Target, a Pseudomonadaceae phage tail assembly protein: MTEHSSKRWEGLSITGELQMGVYYSGLRHKTFTLRVPVAGDLVAAQELHPGAPFQMIMLEVYRRQLLSLGEIPTEAITTELLLGDLTESDLAIIADADAELEKKLAPPSAATPTGDESNTPSSATATG

Starting antibody Fv: VH: QVQLVQSGAEVKKPGSSVKVSCKASGYSSLWYAFSWVRQAPGQGLEYLGYILPFIDLTNYNDKFKGRVTITADKSTSTAYMELSSLRSEDTAVYYCARGRLNYGQTPIAVWGQGTMVTVSS VL: DVVMTQSPLSLPVTLGQPASISCRSSQSLQRNERNTLLYWFQQRPGQSPRRLIYKASKRDSGVPDRFSGSGSGTDFTLKISRVEAEDVGVYYCMQSIQEPFTFGQGTKLEIK

Co-folded model of the target and the binder:
Amino acid sequence: MTEHSSKRWEGLSITGELQMGVYYSGLRHKTFTLRVPVAGDLVAAQELHPGAPFQMIMLEVYRRQLLSLGEIPTEAITTELLLGDLTESDLAIIADADAELEKKLAPPSAATPTGDESNTPSSATATG
Amino acid sequence: QVQLVQSGAEVKKPGSSVKVSCKASGYSSLWYAFSWVRQAPGQGLEYLGYILPFIDLTNYNDKFKGRVTITADKSTSTAYMELSSLRSEDTAVYYCARGRLNYGQTPIAVWGQGTMVTVSS
Amino acid sequence: DVVMTQSPLSLPVTLGQPASISCRSSQSLQRNERNTLLYWFQQRPGQSPRRLIYKASKRDSGVPDRFSGSGSGTDFTLKISRVEAEDVGVYYCMQSIQEPFTFGQGTKLEIK
Repeated sequence: MTEHSSKRWEGLSITGELQMGVYYSGLRHKTFTLRVPVAGDLVAAQELHPGAPFQMIMLEVYRRQLLSLGEIPTEAITTELLLGDLTESDLAIIADADAELEKKLAPPSAATPTGDESNTPSSATATG
Repeated sequence: QVQLVQSGAEVKKPGSSVKVSCKASGYSSLWYAFSWVRQAPGQGLEYLGYILPFIDLTNYNDKFKGRVTITADKSTSTAYMELSSLRSEDTAVYYCARGRLNYGQTPIAVWGQGTMVTVSS
Repeated sequence: DVVMTQSPLSLPVTLGQPASISCRSSQSLQRNERNTLLYWFQQRPGQSPRRLIYKASKRDSGVPDRFSGSGSGTDFTLKISRVEAEDVGVYYCMQSIQEPFTFGQGTKLEIK
């Protein structure tokens, strides 16, 4: 969204579209950009929600990863807003985007043995 | 391209404990959980529990509560499962597995090679 | 605990013919329309399990398209359109809707 934010996270983010979206100022906002999570995201979420259920911690980390959600001002993208409007389907879309971003950024395995003819490779889709 | 490598086979006496390790290679995420599953000879799969290392969240199958302890070392990307007060019926292959959590659920995506634990007098 | 029941438990199949494995759960595995928390694993003789299908119907990368998963709610099916020799092994369904995660009993597929 902002030029500065976009440059910092260039190549370290992914875009997607929610199914239902989040209502804000008369519109439902569906298009999002999600950056890679960093260590500070987890620390901040735990500090903000001490003793909170895992789902709250996860949602707070996703909130911090959201660079944009439609035209909603960044400071208005709060955990309270998301708790009020994100459906389970939309949460799953964000979670899938996070997993896809991880795959996109994972280093290739250079140490994988070659020449094994015994079986089909197990879990070929289960990349890190 | 995650690989899970487990520690070697163990032979134990009844009443003792065993600790199996599982080291993950490749990129890690905040949401990856290590699960432990066992398979007795000729039997099906039985879930023991999981750990989500980055928030130190554990969950155990009540069948094993009190005997199983699952821990992790984030710096080495290694999970551990310790089973105490071993009985002959604990003889099994112990697998670690890894997957992402989705709202309190942990899909199992990648499996380790298994560790045979034999408990005999 | 969610009980997972597979049938049949033993499945002899002629090479090249289709195979079908049923899995039923004691409660719905639907999180929502997009997320059905049902998985299929294949365990070849002497090997670790590997995931074939997640979210009831999505194939893992590298899994041949002769494998397909279907179903919703409490009733699920894994189909192999043309069984090959390498498909011999035990197939397990698993749920992740409720902890502890539980598996079906397994279905042993053999070439007759």

The site is largely helical, with a nonpolar patch around target L42, F54, M58 and V61 and an acidic stretch comprising target D96, D98 and E102. Residues are numbered sequentially along each chain, not by an antibody scheme. All structures and binding outcomes here are computed, and none comes from an assay.

## Mutant 1

Heavy-chain L101Y, I108V and A109K are combined with light-chain D60A. Only heavy-chain L101 steadily touches the target, at F54. The predicted binding outlook is neutral, and the starting design remains the template. The tyrosine still meets target F54 and the other three make no lasting contact, which may explain the indifference.

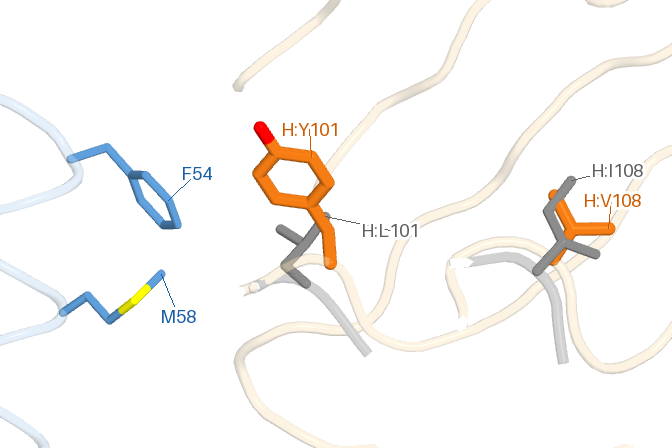
Heavy-chain L101Y and I108V, with old side chains in gray, new ones in orange, and target F54 and M58 in blue. Here and below, any dashes link polar atoms that lie close in one sampled model; a bond that most other predictions lack is treated as absent in the text.

## Mutant 2

Heavy-chain I55N replaces a residue lying against target L42, Q46 and F54, while heavy-chain R100K replaces one salt-bridged to target D98 and E102. In predicted binding, the pair makes the antibody far inferior to the template. No reliable pose emerges, so weakened nonpolar packing and disturbed salt bridges are only conjectures.

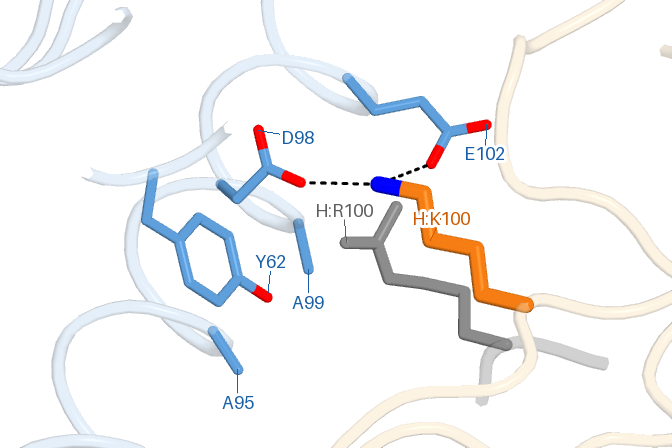
Heavy-chain R100K with target Y62, A95, D98, A99 and E102.

## Mutant 3

Heavy-chain L30F alters a CDR-H1 leucine resting on target P37 and L42. Computationally, this mutant binds favorably compared with the template, and replaces it. The phenylalanine keeps both contacts and adds target V38, A39 and V61, suggesting that the larger ring fills this nonpolar patch better.

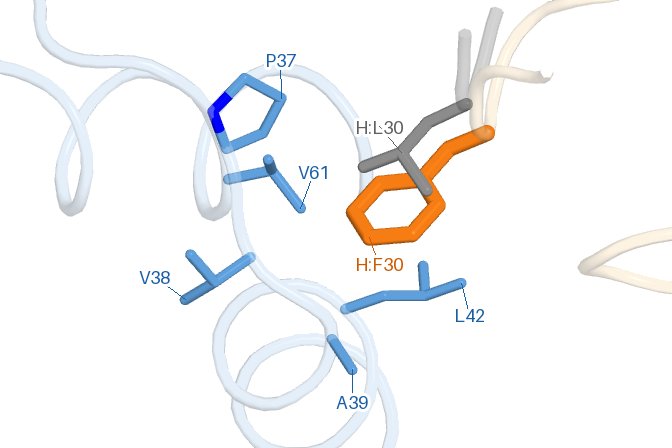
Heavy-chain L30F with target P37, V38, A39, L42 and V61.

## Mutant 4

Heavy-chain N102D accompanies light-chain R34I. The asparagine touches target M58 and hydrogen-bonds to target Y62; the arginine only grazes target S89 and I93. The mutations boost predicted affinity, and both are carried forward.

The aspartate retains the hydrogen bond and meets target A95, the isoleucine settles against target S89 and I93, and heavy-chain W31 gains a hydrogen bond to target Y62. A nonpolar partner plausibly suits target I93, although neither mutation is tested alone.

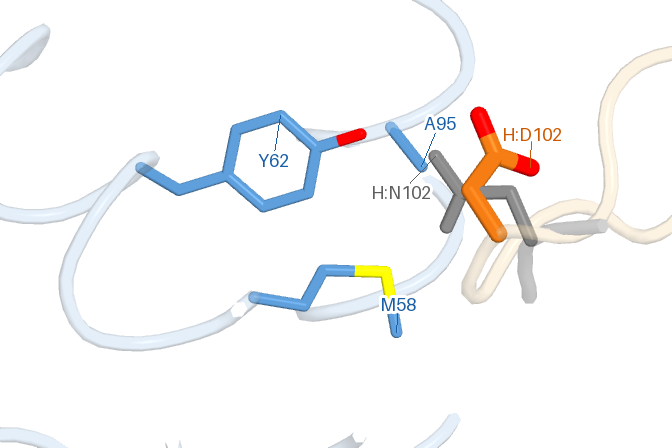
Heavy-chain N102D with target M58, Y62 and A95.

## Mutant 5

Heavy-chain D102S and Y103F alter CDR-H3. The aspartate hydrogen-bonds to target Y62, while the tyrosine lies among target M58, Y62 and L91 and bonds to the backbone of target Q55 and L59. With these mutations, the modelled antibody appears to bind less tightly. Neither new residue keeps those hydrogen bonds, and heavy-chain W31 loses its bond to target Y62, so a thinner polar network may be responsible.

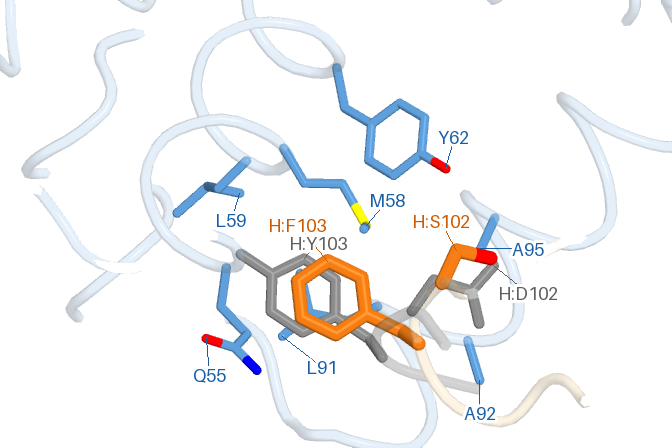
Heavy-chain D102S and Y103F with target Q55, M58, L59, Y62 and L91.

## Mutant 6

Heavy-chain Y32N, F54W and Y103D join light-chain N32S. On the target, the original residues respectively contact E102, L42, the surface around M58, and E88 and S89. The predicted interaction loses much of its strength against the template. The pose is too uncertain to show why, though placing a carboxylate among nonpolar residues could contribute.

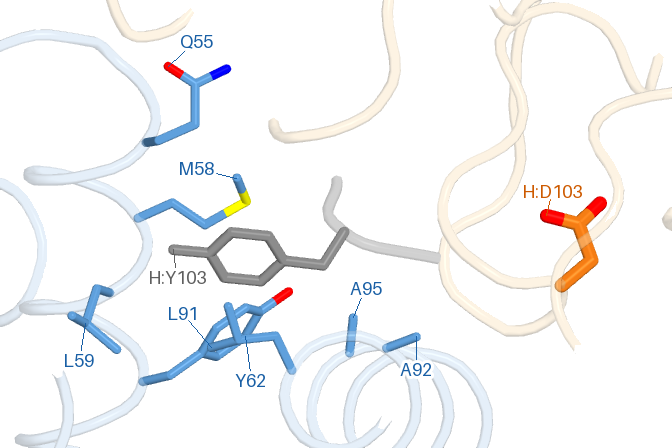
Heavy-chain Y103D, overlaid on the template's pose, with target Q55, M58, L59, Y62 and L91.

## Mutant 7

Heavy-chain L52M, I55V and L57K change three CDR-H2 residues touching target F54, and light-chain E33D shortens a residue hydrogen-bonded to target Q19. The computed binding outlook is positive, and all four enter the template.

The heavy-chain replacements still touch target F54, light-chain D33 bonds to both target Q19 and S89, and heavy-chain Y27 reaches target L105 as the pose shifts. These additions may help, but the credit cannot be divided.

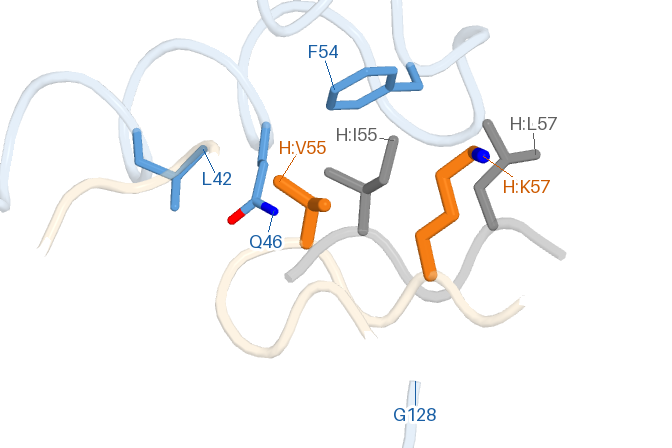
Heavy-chain I55V and L57K with target L42, Q46 and F54.

## Mutant 8

Heavy-chain Y27L and R100I replace a tyrosine lying along target E102 and L105 to P107, and the arginine paired with target D98 and E102. For binding, they presumably leave the antibody greatly inferior to the template. No dependable pose is obtained. Isoleucine cannot form salt bridges, nor can leucine's side chain hydrogen-bond, and either deficit could matter.

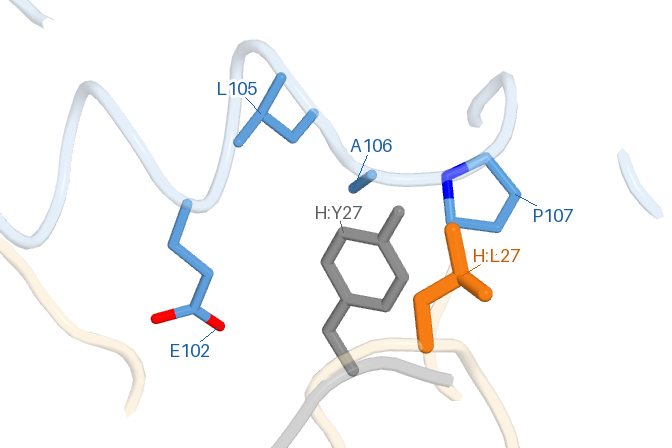
Heavy-chain Y27L, overlaid on the template's pose, with target E102, L105, A106 and P107.

## Mutant 9

Heavy-chain W31L replaces a tryptophan that spans target F54, M58, V61 and Y62 and hydrogen-bonds to the last. Computationally, this mutant binds very unfavorably compared with the template. Leucine reaches only target M58 and Y62 and forms no hydrogen bond. This isolated mutation suggests that the patch needs the indole's breadth, and perhaps its donor nitrogen.

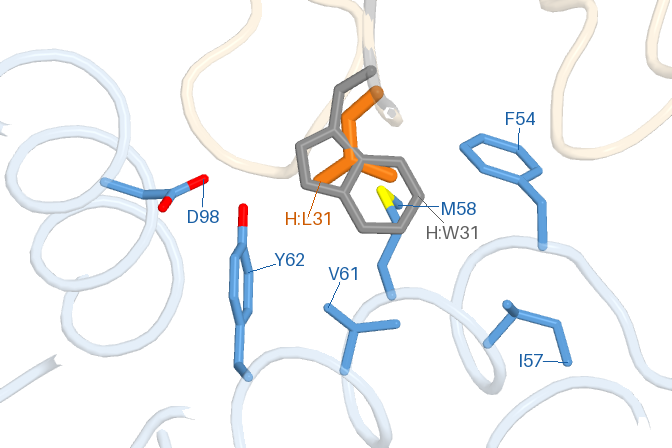
Heavy-chain W31L with target F54, I57, M58, V61 and Y62.

## Mutant 10

Heavy-chain Y32L and D102N change residues hydrogen-bonded to target E102 and Y62, respectively. The mutations compromise predicted affinity. The asparagine preserves its bond and touches target M58, whereas the leucine has no stable contact. Losing the tyrosine's hold on target E102 is a plausible cause, though the return to asparagine may also cost something.

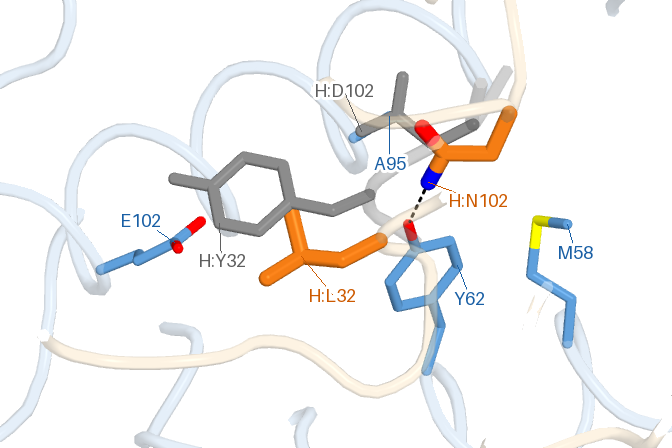
Heavy-chain Y32L and D102N with target M58, Y62, A95 and E102.

## Mutant 11

Heavy-chain Y32E and Y103L replace the tyrosines bonded to target E102 and to the backbone of target Q55 and L59. With both, the antibody is expected to bind less tightly. The glutamate makes no steady contact, and the leucine retains only target M58 and L91. An acid probably makes a poor neighbor for target E102, which now pairs with heavy-chain R98.

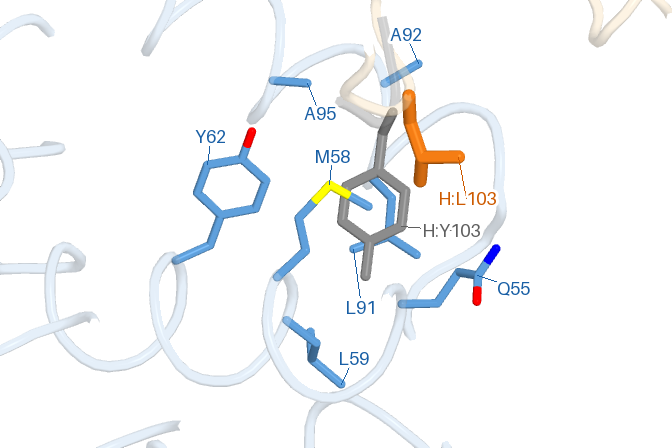
Heavy-chain Y103L with target Q55, M58, L59, Y62 and L91.

## Mutant 12

Heavy-chain S29M and K57I accompany light-chain R31T and D33T. On the target, the serine brushes E102, the lysine touches F54, the arginine skims E88, and the aspartate hydrogen-bonds to Q19 and S89. The modelled interaction weakens sharply against the template.

The methionine meets target P37 and E102 and the isoleucine keeps target F54, but neither threonine hydrogen-bonds to the target. The lost bonds, together with reduced packing by heavy-chain Y27 and Y103, may underlie the decline.

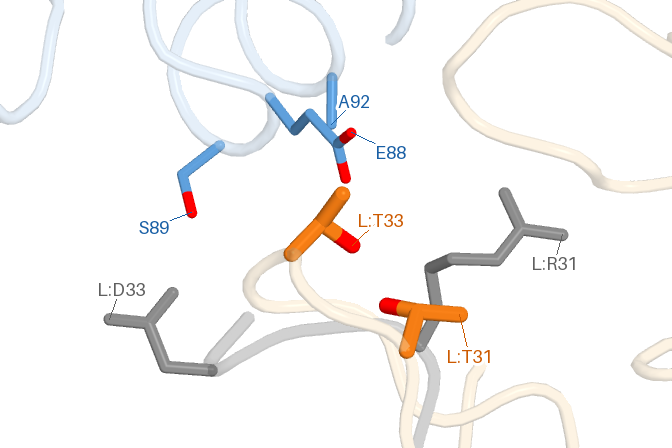
Light-chain R31T and D33T, with the template overlaid on the mutant's pose, beside target E88, S89 and A92.

## Mutant 13

Heavy-chain F30L, W31F and K57Q join light-chain N32S. The original heavy-chain residues cover the nonpolar surface from target P37 to Y62, and the asparagine touches target E88. The predicted binding outlook is strongly negative.

The leucine gives up target A39 and V61, and the new phenylalanine loses target F54 and the hydrogen bond to target Y62. The other two keep their partners. Shrinking the CDR-H1 aromatic pair is the likely cause, in agreement with mutants 3 and 9.

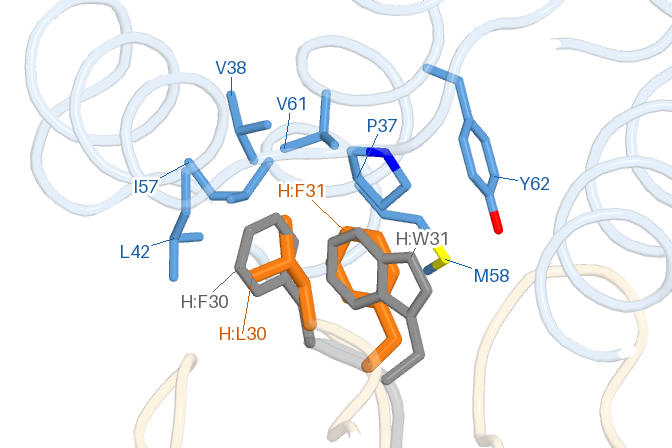
Heavy-chain F30L and W31F with target P37, L42, M58, V61 and Y62.

## Mutant 14

Heavy-chain Y103A truncates the tyrosine touching target Q55, M58, L59, Y62 and L91, while light-chain D33R reverses the charge beside target Q19 and S89. The computed interaction roughly keeps the strength of the template, which is retained.

Alanine touches only target M58 and L91, and the arginine makes a backbone hydrogen bond to target S89. A new salt bridge from light-chain R31 to target E88 may compensate, or the tyrosine may matter less than its contacts imply.

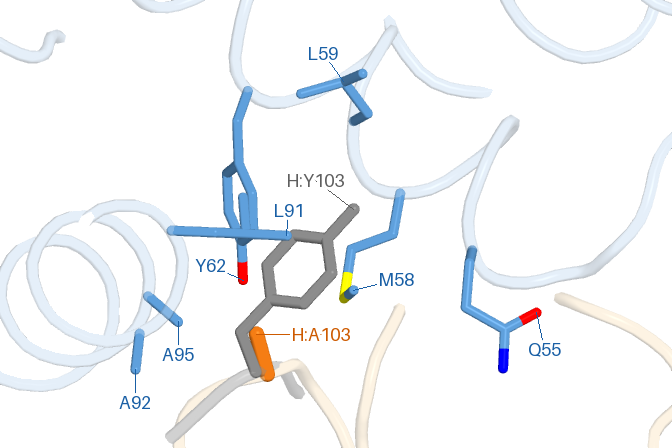
Heavy-chain Y103A with target Q55, M58, L59, Y62 and L91.

## Mutant 15

Heavy-chain A109G alters a CDR-H3 residue with no persistent target contact. In binding, it presumably leaves the antibody on par with the template, and it is not adopted. Glycine likewise makes no steady contact, so the methyl group seems dispensable.

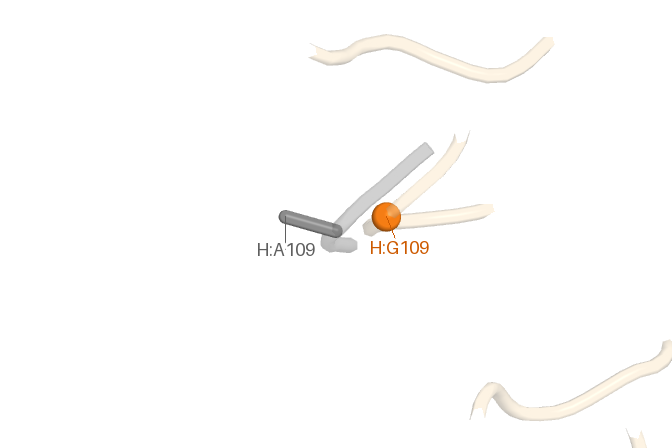
Heavy-chain A109G, with no target residue near enough to draw.

## The resulting design

The best design carries heavy-chain L30F, L52M, I55V, L57K and N102D with light-chain E33D and R34I. It has a confidently modelled interface and is predicted to bind far better than the starting antibody.

Its sequence: VH: QVQLVQSGAEVKKPGSSVKVSCKASGYSSFWYAFSWVRQAPGQGLEYLGYIMPFVDKTNYNDKFKGRVTITADKSTSTAYMELSSLRSEDTAVYYCARGRLDYGQTPIAVWGQGTMVTVSS VL: DVVMTQSPLSLPVTLGQPASISCRSSQSLQRNDINTLLYWFQQRPGQSPRRLIYKASKRDSGVPDRFSGSGSGTDFTLKISRVEAEDVGVYYCMQSIQEPFTFGQGTKLEIK

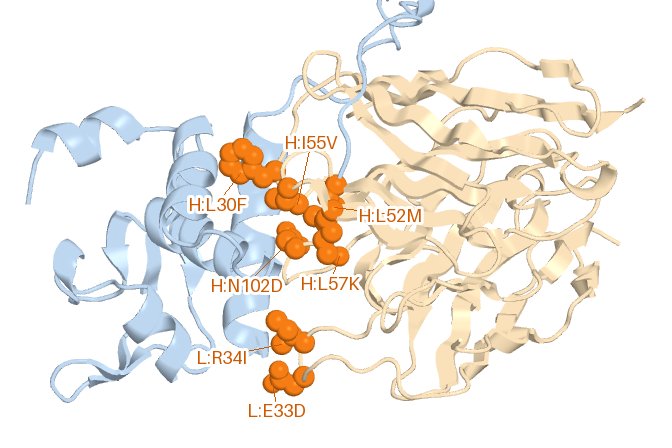
The final complex, with the target in pale blue, the antibody in pale orange and the mutated side chains as orange spheres.

The predictions most clearly favor large aromatics on the target's nonpolar patch, namely heavy-chain F30 and W31, each supported by a single mutation. Combined mutations suggest keeping heavy-chain Y32 and R100 against the acidic stretch, heavy-chain Y27 along the adjoining loop, and heavy-chain D102 as a hydrogen-bond acceptor for target Y62. With the same caution, they favor CDR-H2 side chains that pack around target F54, nonpolar light-chain I34 beside target I93, and a hydrogen-bonding residue at light-chain position 33.

Heavy-chain positions 101, 108 and 109 appear tolerant, and heavy-chain position 103 accepts alanine in at least one context. The predictions argue against shrinking heavy-chain F30 or W31, and every mutant replacing heavy-chain Y32 or R100 fares worse, even when lysine preserves the arginine's charge.